# Editing a nanobody against a Thermus SPOR domain-containing protein

The target is a SPOR domain-containing protein from an unclassified Thermus.

Target sequence: MNTVHEMGLRAHQAEAVRKRLKGMGYQVDVAQRRHSVEAWAIYDGRTVGYGSGRDALEALRSLAGDLGVEVQP

Starting nanobody, numbered sequentially along the chain: QVQLVESGGSLVQPGGSLRLSCAASGRTLDIVIIGWFRQAPGKEREFVAAILWTGRHTNYADSAKGRFTLSRDNTKNTVYLQMNSLKPDDTAVYYCAASTRRYWSDSAEDFDYWGQGTQVTVSS

A model of the two together, with the target as the first chain:
């Protein structure tokens, strides 16, 4: 499996997590930091969740875990 | 507008314990991160600990790890800093601070609201 294929799979998985959270009513913000990626969930105008990781997929899975939302591996 | 009021600062002996409180009022739904900084005479304000307003995530400065615990009471818009095994080097004015930005930071410049401070003195 080549690197381009792996990046495509990870991007697809990240989008799937983001879409699942949005479908549950969360606004999801993902931001690049110096050494990490942060993901934040907003519901009804309030910050309700946080996640972090080395890339968007890790940060979004971390966020889903913080919110108690099951996501596909 | 958010107002922060600290309490609990006191004189304690080395090895003692102290619990600081910070009560938030006003537009508290705007708060994202709340925590504590401290400033000893002649020194710059330094980060101690911060917690997400949700109460589930905390960061501690190295000097606080293992001795201090930051927690939030969801029912009172209040955070607590439990300080154990206090040392003379912990002597400072402790400031409660809050940020409304979705950005984890330990820099005082990123905190928008500040209390007036409470004095902690650790002396034999």
């Amino acid at each position: 499996m080549n690197t381009v294929h792996e990046m495509g799979l990870r991007a697809h998985q990240a989008e799937a997590v983001r879409k699942r959270l949005k479908g549950m009513g969360y606004q999801v913000d993902v931001a690049q930091r110096r050494h990490s990626v942060e993901a934040w969930a907003i519901y009804d105008g309030r910050t309700v969740g946080y996640g972090s990781g080395r890339d968007a997929l890790e940060a979004l899975r971390s966020l889903a875990g913080d919110l108690g939302v099951e996501v596909q591996p | 507008q958010v107002q922060l009021v600290e309490s609990g600062g006191s004189l304690v002996q080395p090895g003692g314990s102290l619990r600081l409180s910070c009560a938030a009022s006003g537009r508290t739904l705007d708060i994202v991160i709340i925590g504590w900084f401290r400033q000893a005479p002649g020194k710059e304000r330094e980060f101690v600990a911060a917690i997400l307003w949700t109460g589930r995530h905390t960061n501690y400065a190295d000097s606080a790890k293992g001795r201090f615990t930051l927690s939030r009471d969801n029912t009172k818009n209040t955070v607590y800093l439990q300080m154990n095994s206090l040392k003379p080097d912990d002597t400072a004015v402790y400031y409660c601070a809050a940020s409304t930005r979705r950005y984890w930071s330990d820099s005082a410049e990123d905190f928008d609201y500040w209390g007036q401070g409470t004095q902690v003195t650790v002396s034999s």

All structures and outcomes here are model predictions, and none has been checked by experiment.

## The loops facing the target's strands

Round 1. Is binding diminished when the nanobody carries T54F and W104M?

Result: Yes, predicted binding is diminished, so the starting nanobody remains the working design. In CDR2, position 54 trades target V48 for R46. In CDR3, W104 rests against target Y50, whereas methionine finds no steady partner. Binder V32 and L52 also lose target W40, and L29 loses R46. Either edit could be responsible.

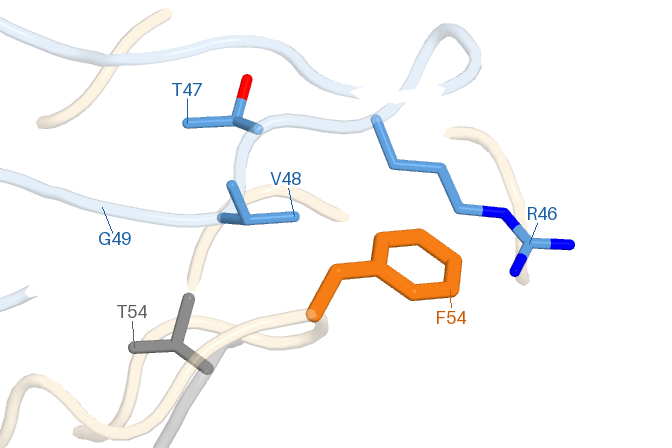
T54F near target R46, T47, V48 and G49, with the old side chain gray, the new one orange and target residues blue. Only one of the repeated predictions is pictured each time, with dashes for its possible hydrogen bonds; the discussion ignores those that don't recur across predictions.

Round 2. What happens to binding with L29I and Y103G?

Result: It likely goes up, and both edits enter the working design. In CDR1, isoleucine keeps leucine's contact with target R46 and adds G45. In CDR3, glycine gives up the tyrosine's contact with target R33, only grazing R33, E38 and W40, while binder W104 gains a hydrogen bond to target Y50. The credit cannot be divided between the edits.

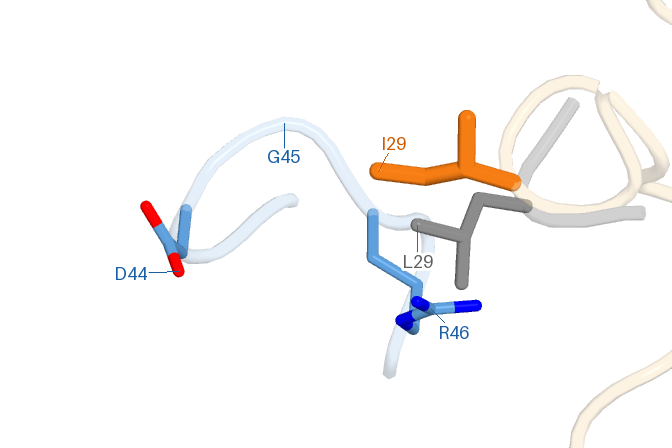
L29I beside target D44, G45 and R46.

Round 3. Do I29L and R102P compromise binding?

Result: Yes, severely in the prediction, and both are dropped. No reliable pose emerges. Binder R102, in CDR3, normally forms a salt bridge with target D29, hydrogen-bonds to R33 and T47, and lies against W40, I42 and T47. Proline lacks its charge and reach and constrains the backbone. Since the starting design docks with L29, proline is the likelier culprit.

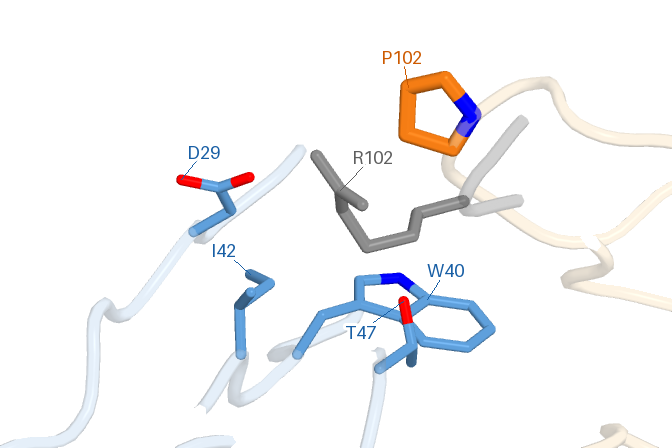
R102P laid onto the earlier design's pose, with target D29, W40, I42 and T47.

Round 4. Is binding diminished by W104M alone?

Result: Yes, predicted binding is greatly diminished, and W104 stays. The model can no longer place the nanobody with confidence. Tryptophan offers target Y50 both a broad ring and a hydrogen bond, and the thin, flexible methionine probably replaces neither well.

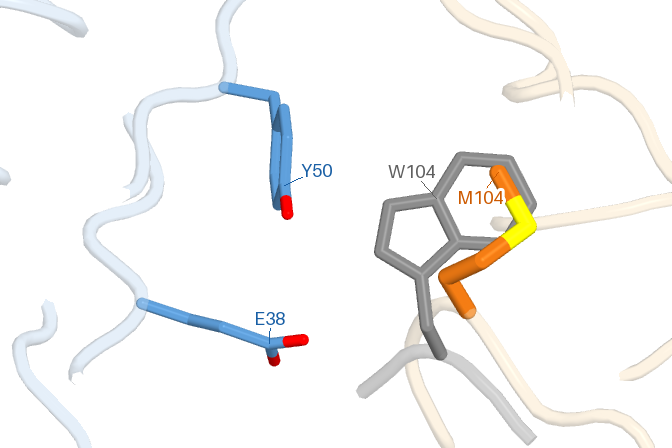
W104M superimposed on the earlier design's pose, near target E38 and Y50.

## CDR1 against W40 and T47

Round 5. What happens to binding with I29T and V32L?

Result: It likely goes down sharply, and neither edit is kept. In the working design, I29 touches target G45 and R46, while V32 sits against target W40 and T47. Threonine adds polarity at one site and leucine adds bulk at the other. Either could do harm, but there is no dependable pose to show how.

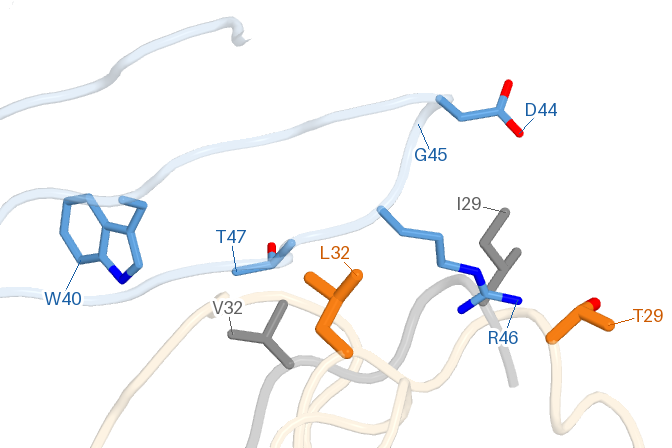
V32L and I29T with target W40, D44, G45, R46 and T47.

Round 6. Does V32T compromise binding?

Result: Yes, predicted binding is badly compromised, and V32 stays. The variant has no convincing pose. Threonine is nearly valine's shape, with a hydroxyl replacing a methyl, which suggests that the spot against target W40 and T47 needs a nonpolar surface.

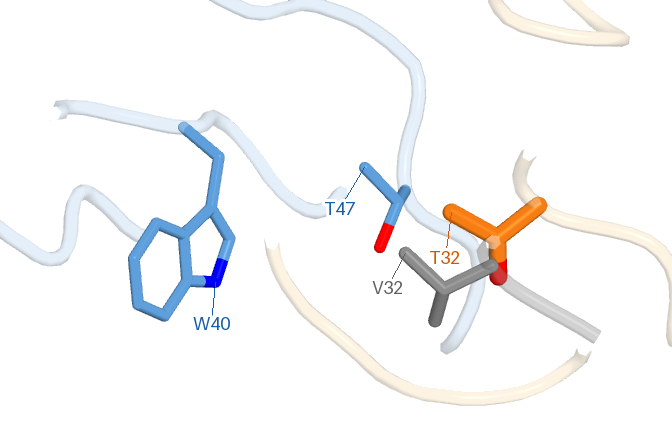
V32T next to target W40 and T47.

## CDR2 and CDR3 around Y50

Round 7. Is binding diminished in the L52M variant?

Result: No, it is predicted to be enhanced, and M52 joins the working design. This CDR2 position keeps its contacts with target W40 and Y50 and now also reaches G49. Glycine leaves the strand's backbone exposed, and an unbranched methionine may settle over it more easily than leucine.

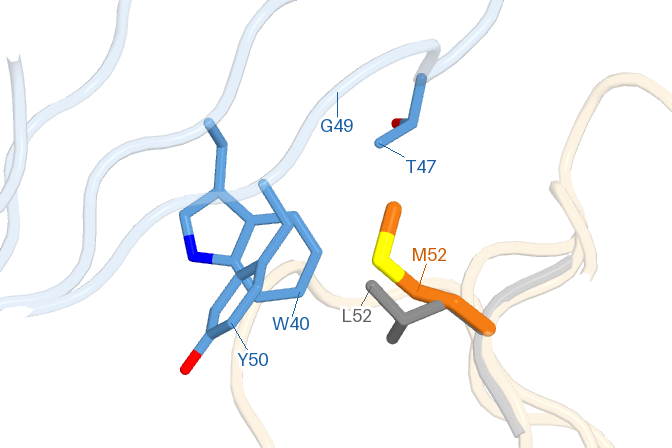
L52M among target W40, T47, G49 and Y50.

Round 8. What happens to binding with W104M, now that M52 is present?

Result: It likely falls steeply, so W104 is retained. Once again the model finds no trustworthy pose. The added contact at binder position 52 apparently cannot make up for removing the tryptophan from target Y50.

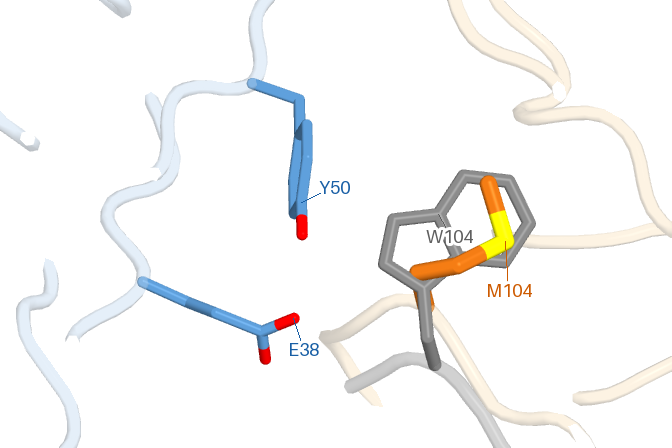
W104M near target E38 and Y50.

Round 9. Do G103Y and W104M together compromise binding?

Result: Yes, predicted binding is weaker, and the pair is set aside. Y103 meets target R33, while M104 touches W40 and Y50 and hydrogen-bonds through its backbone to E38. The tryptophan's hydrogen bond to Y50 is gone, as is binder I29's contact with target G45. This variant differs from round 8 only by Y103 and does have a pose, so tyrosine seems to steady the loop.

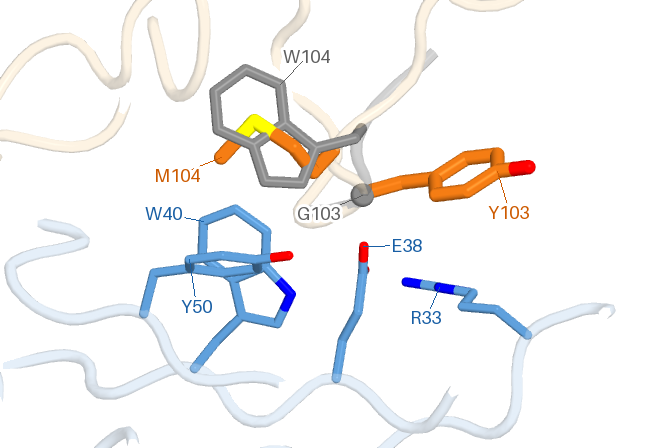
W104M and G103Y with target R33, E38, W40 and Y50.

## The surface around R46 and V48

Round 10. Is binding diminished by I29F and T54F?

Result: Yes, the model has it diminished, and the working design is unchanged. F29 keeps target R46 but loses G45, while F54 adds R46 to threonine's contact with V48. Binder R56 loses its hydrogen bond to the V48 backbone, and W104 its bond to Y50. The two rings may compete for room around R46, though neither edit is isolated.

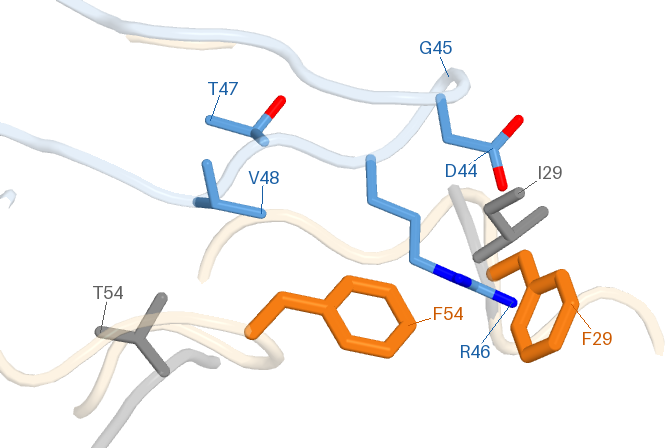
T54F and I29F along target D44, G45, R46, T47 and V48.

Round 11. What happens to binding with T54F and G103Y?

Result: It likely goes up, and both edits are carried forward. F54 spans target R46 and V48, Y103 regains R33, and binder M52 extends to T47 and V48. Meanwhile, binder R56 and H57 lose their salt bridge and hydrogen bond, respectively, with target D66, and R56 switches from the backbone of V48 to that of D66. Broader packing appears to outweigh these polar losses. The earlier setbacks with T54F may therefore reflect its companion edits.

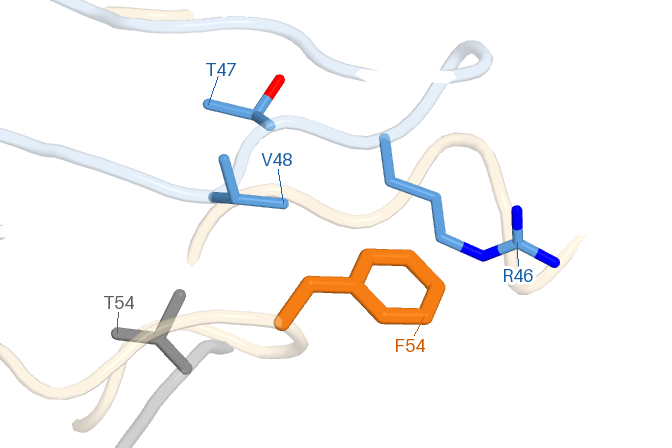
T54F against target R46, T47 and V48.

Round 12. Do I29L and G55Y compromise binding?

Result: Yes, the predicted loss is large, and both are discarded. The nanobody has no reliable placement. Leucine replaces the isoleucine that reaches target G45, and tyrosine replaces a CDR2 glycine that just brushes T47 and V48. A large ring may crowd that strand or distort the loop, although I29L could contribute.

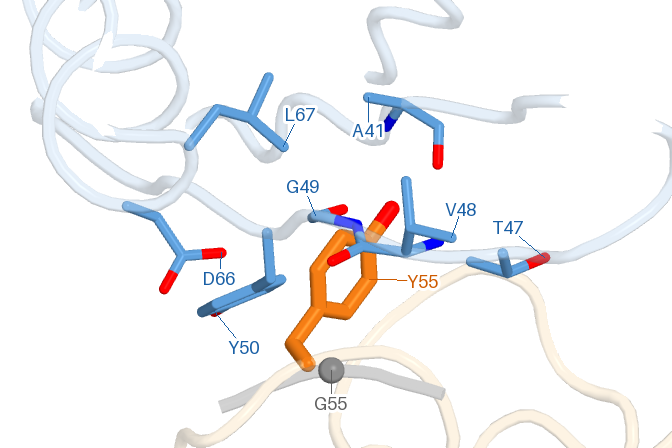
G55Y laid onto the earlier design's pose, with target A41, T47, V48, G49, Y50, D66 and L67.

## CDR1 and the CDR2 turn

Round 13. Is binding diminished in the D30N variant?

Result: No, predicted binding is about the same, and the working design keeps D30. Neither side chain at this CDR1 position holds a steady contact with the target, which probably explains why removing the charge matters little.

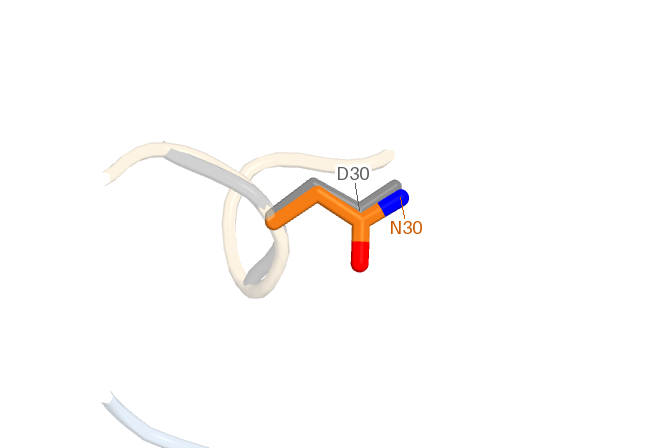
D30N, with no target residue close enough to draw.

Round 14. What happens to binding with V32I and G55M?

Result: It likely drops a long way, and neither edit survives. No credible pose is found. Both edits add bulk, at position 32 against target W40 and T47 and at position 55 beside T47 and V48. Crowding is plausible at either site.

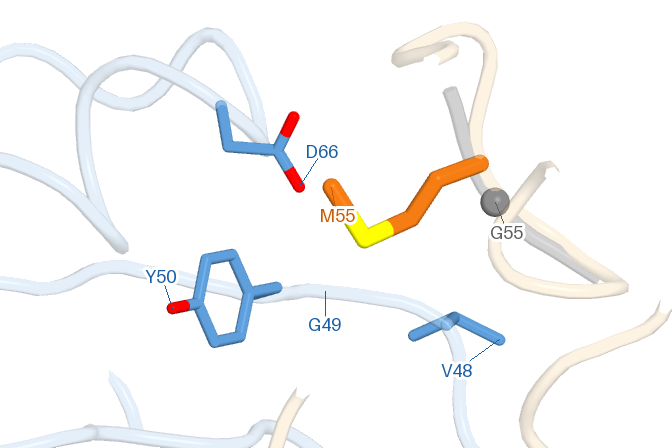
G55M superimposed on the earlier design's pose, near target V48, G49, Y50 and D66.

Round 15. Does I33R compromise binding?

Result: No, binding is predicted to be intact but about the same, so I33 stays. Neither residue at this CDR1 position steadily engages the target. Binder R56 regains its salt bridge with target D66 and hydrogen-bonds to the G65 backbone, without evident benefit.

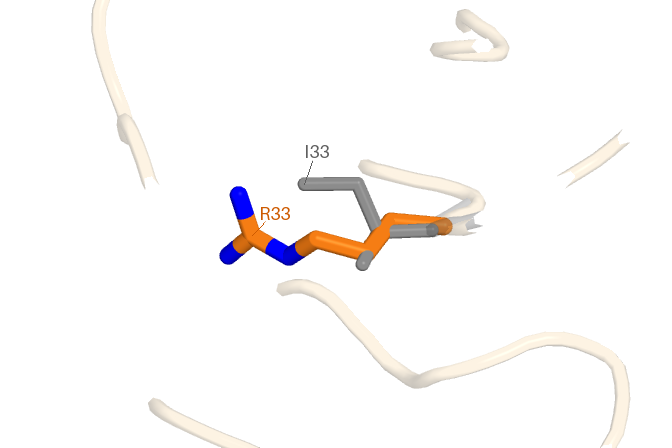
I33R, which has no target residue near enough to show.

Round 16. Is binding diminished by F54N?

Result: Yes, predicted binding is much diminished, and F54 stays. Asparagine exchanges the ring's packing against target R46 and V48 for hydrogen bonds to D66 and the V48 backbone. Binder R56 and H57 also recover their earlier polar contacts. This single edit suggests that covering R46 and V48 is worth more than these bonds, whose partners could otherwise bond to water.

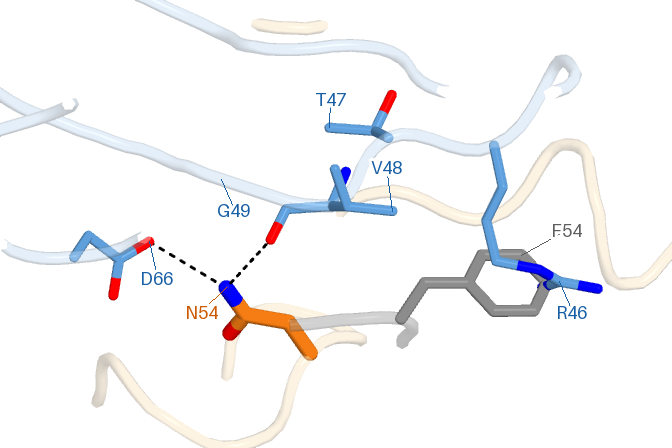
F54N with target R46, T47, V48, G49 and D66.

## CDR3 between D29 and W40

Round 17. What happens to binding with G55T and R102K?

Result: It likely goes far down, and both edits are rejected. The pose becomes uncertain. Lysine keeps a positive charge for target D29 but lacks arginine's flat, hydrogen-bonding tip, which may matter beside W40, I42 and T47. Threonine also adds a branched side chain near target T47 and V48, so lysine cannot be singled out.

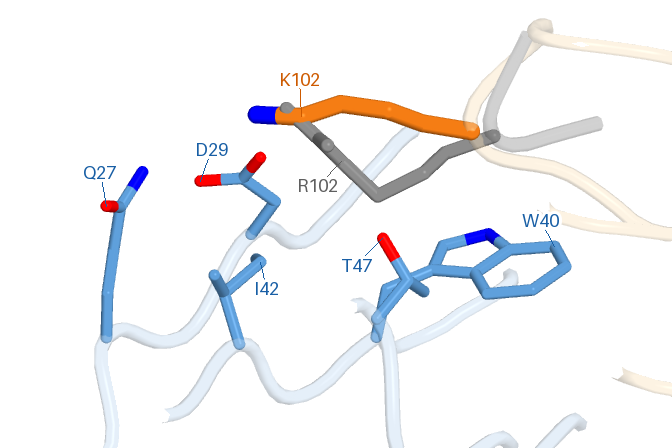
R102K laid onto the earlier design's pose, with target Q27, D29, W40, I42 and T47.

Round 18. Do R102N and Y103F compromise binding?

Result: Yes, heavily according to the model, and the working design stands. N102 keeps backbone hydrogen bonds to target R33 and W40, contact with W40 and a hydrogen bond to T47. However, it loses the D29 salt bridge and the packing against I42 and T47. F103 meets R33 just as tyrosine does, so the missing arginine is the likelier cause.

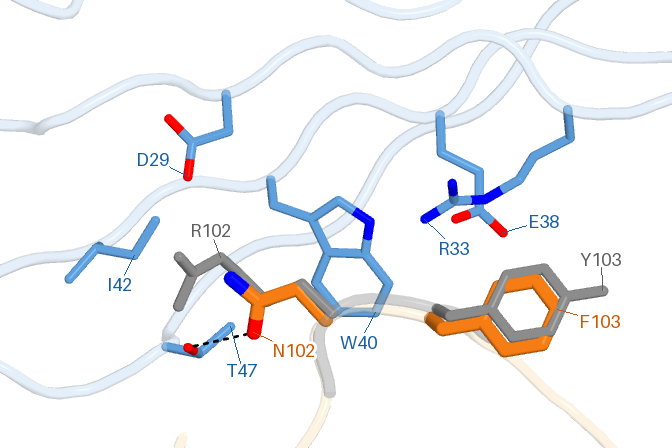
R102N and Y103F among target D29, R33, E38, W40, I42 and T47.

## What the target wants from a binder

The best design is the one from round 11, carrying L29I, L52M and T54F, with position 103 back to tyrosine. It has a confidently modelled interface and is predicted to bind far better than the starting nanobody.

Final sequence: QVQLVESGGSLVQPGGSLRLSCAASGRTIDIVIIGWFRQAPGKEREFVAAIMWFGRHTNYADSAKGRFTLSRDNTKNTVYLQMNSLKPDDTAVYYCAASTRRYWSDSAEDFDYWGQGTQVTVSS

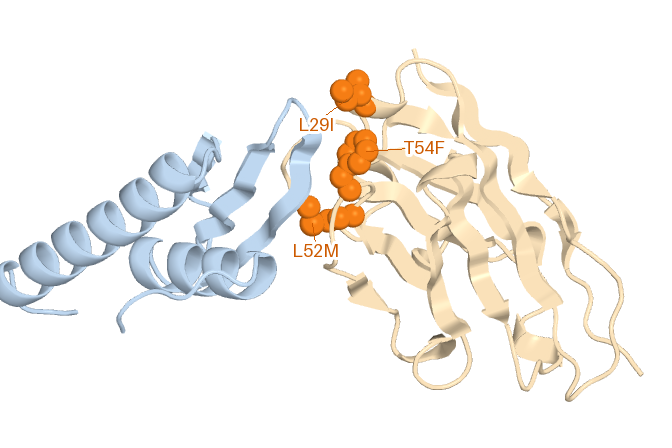
The final complex, with the target pale blue, the binder pale orange and the side chains that differ from the start as orange spheres.

The predictions favor close, largely nonpolar coverage of target W40 and the stretch from G45 to Y50. On the binder, that means isoleucine at 29 against G45 and R46, a small nonpolar valine at 32 against W40 and T47, a flexible methionine at 52 across W40 and T47 through Y50, and phenylalanine at 54 over R46 and V48.

In CDR3, they favor a long, positive arginine at 102 to pair with target D29 while lying against W40, I42 and T47. Tryptophan at 104 covers W40 and Y50, and tyrosine at 103 meets R33, although glycine there is workable in some combinations.

The predictions argue against threonine at 32, methionine at 104, and trading the ring at 54 for polar contacts with target D66. Every variant that replaces binder G55 or R102 also fares much worse, though always alongside another edit, so both are best left alone. The edits tried at binder positions 30 and 33, which have no steady target contact, make little predicted difference.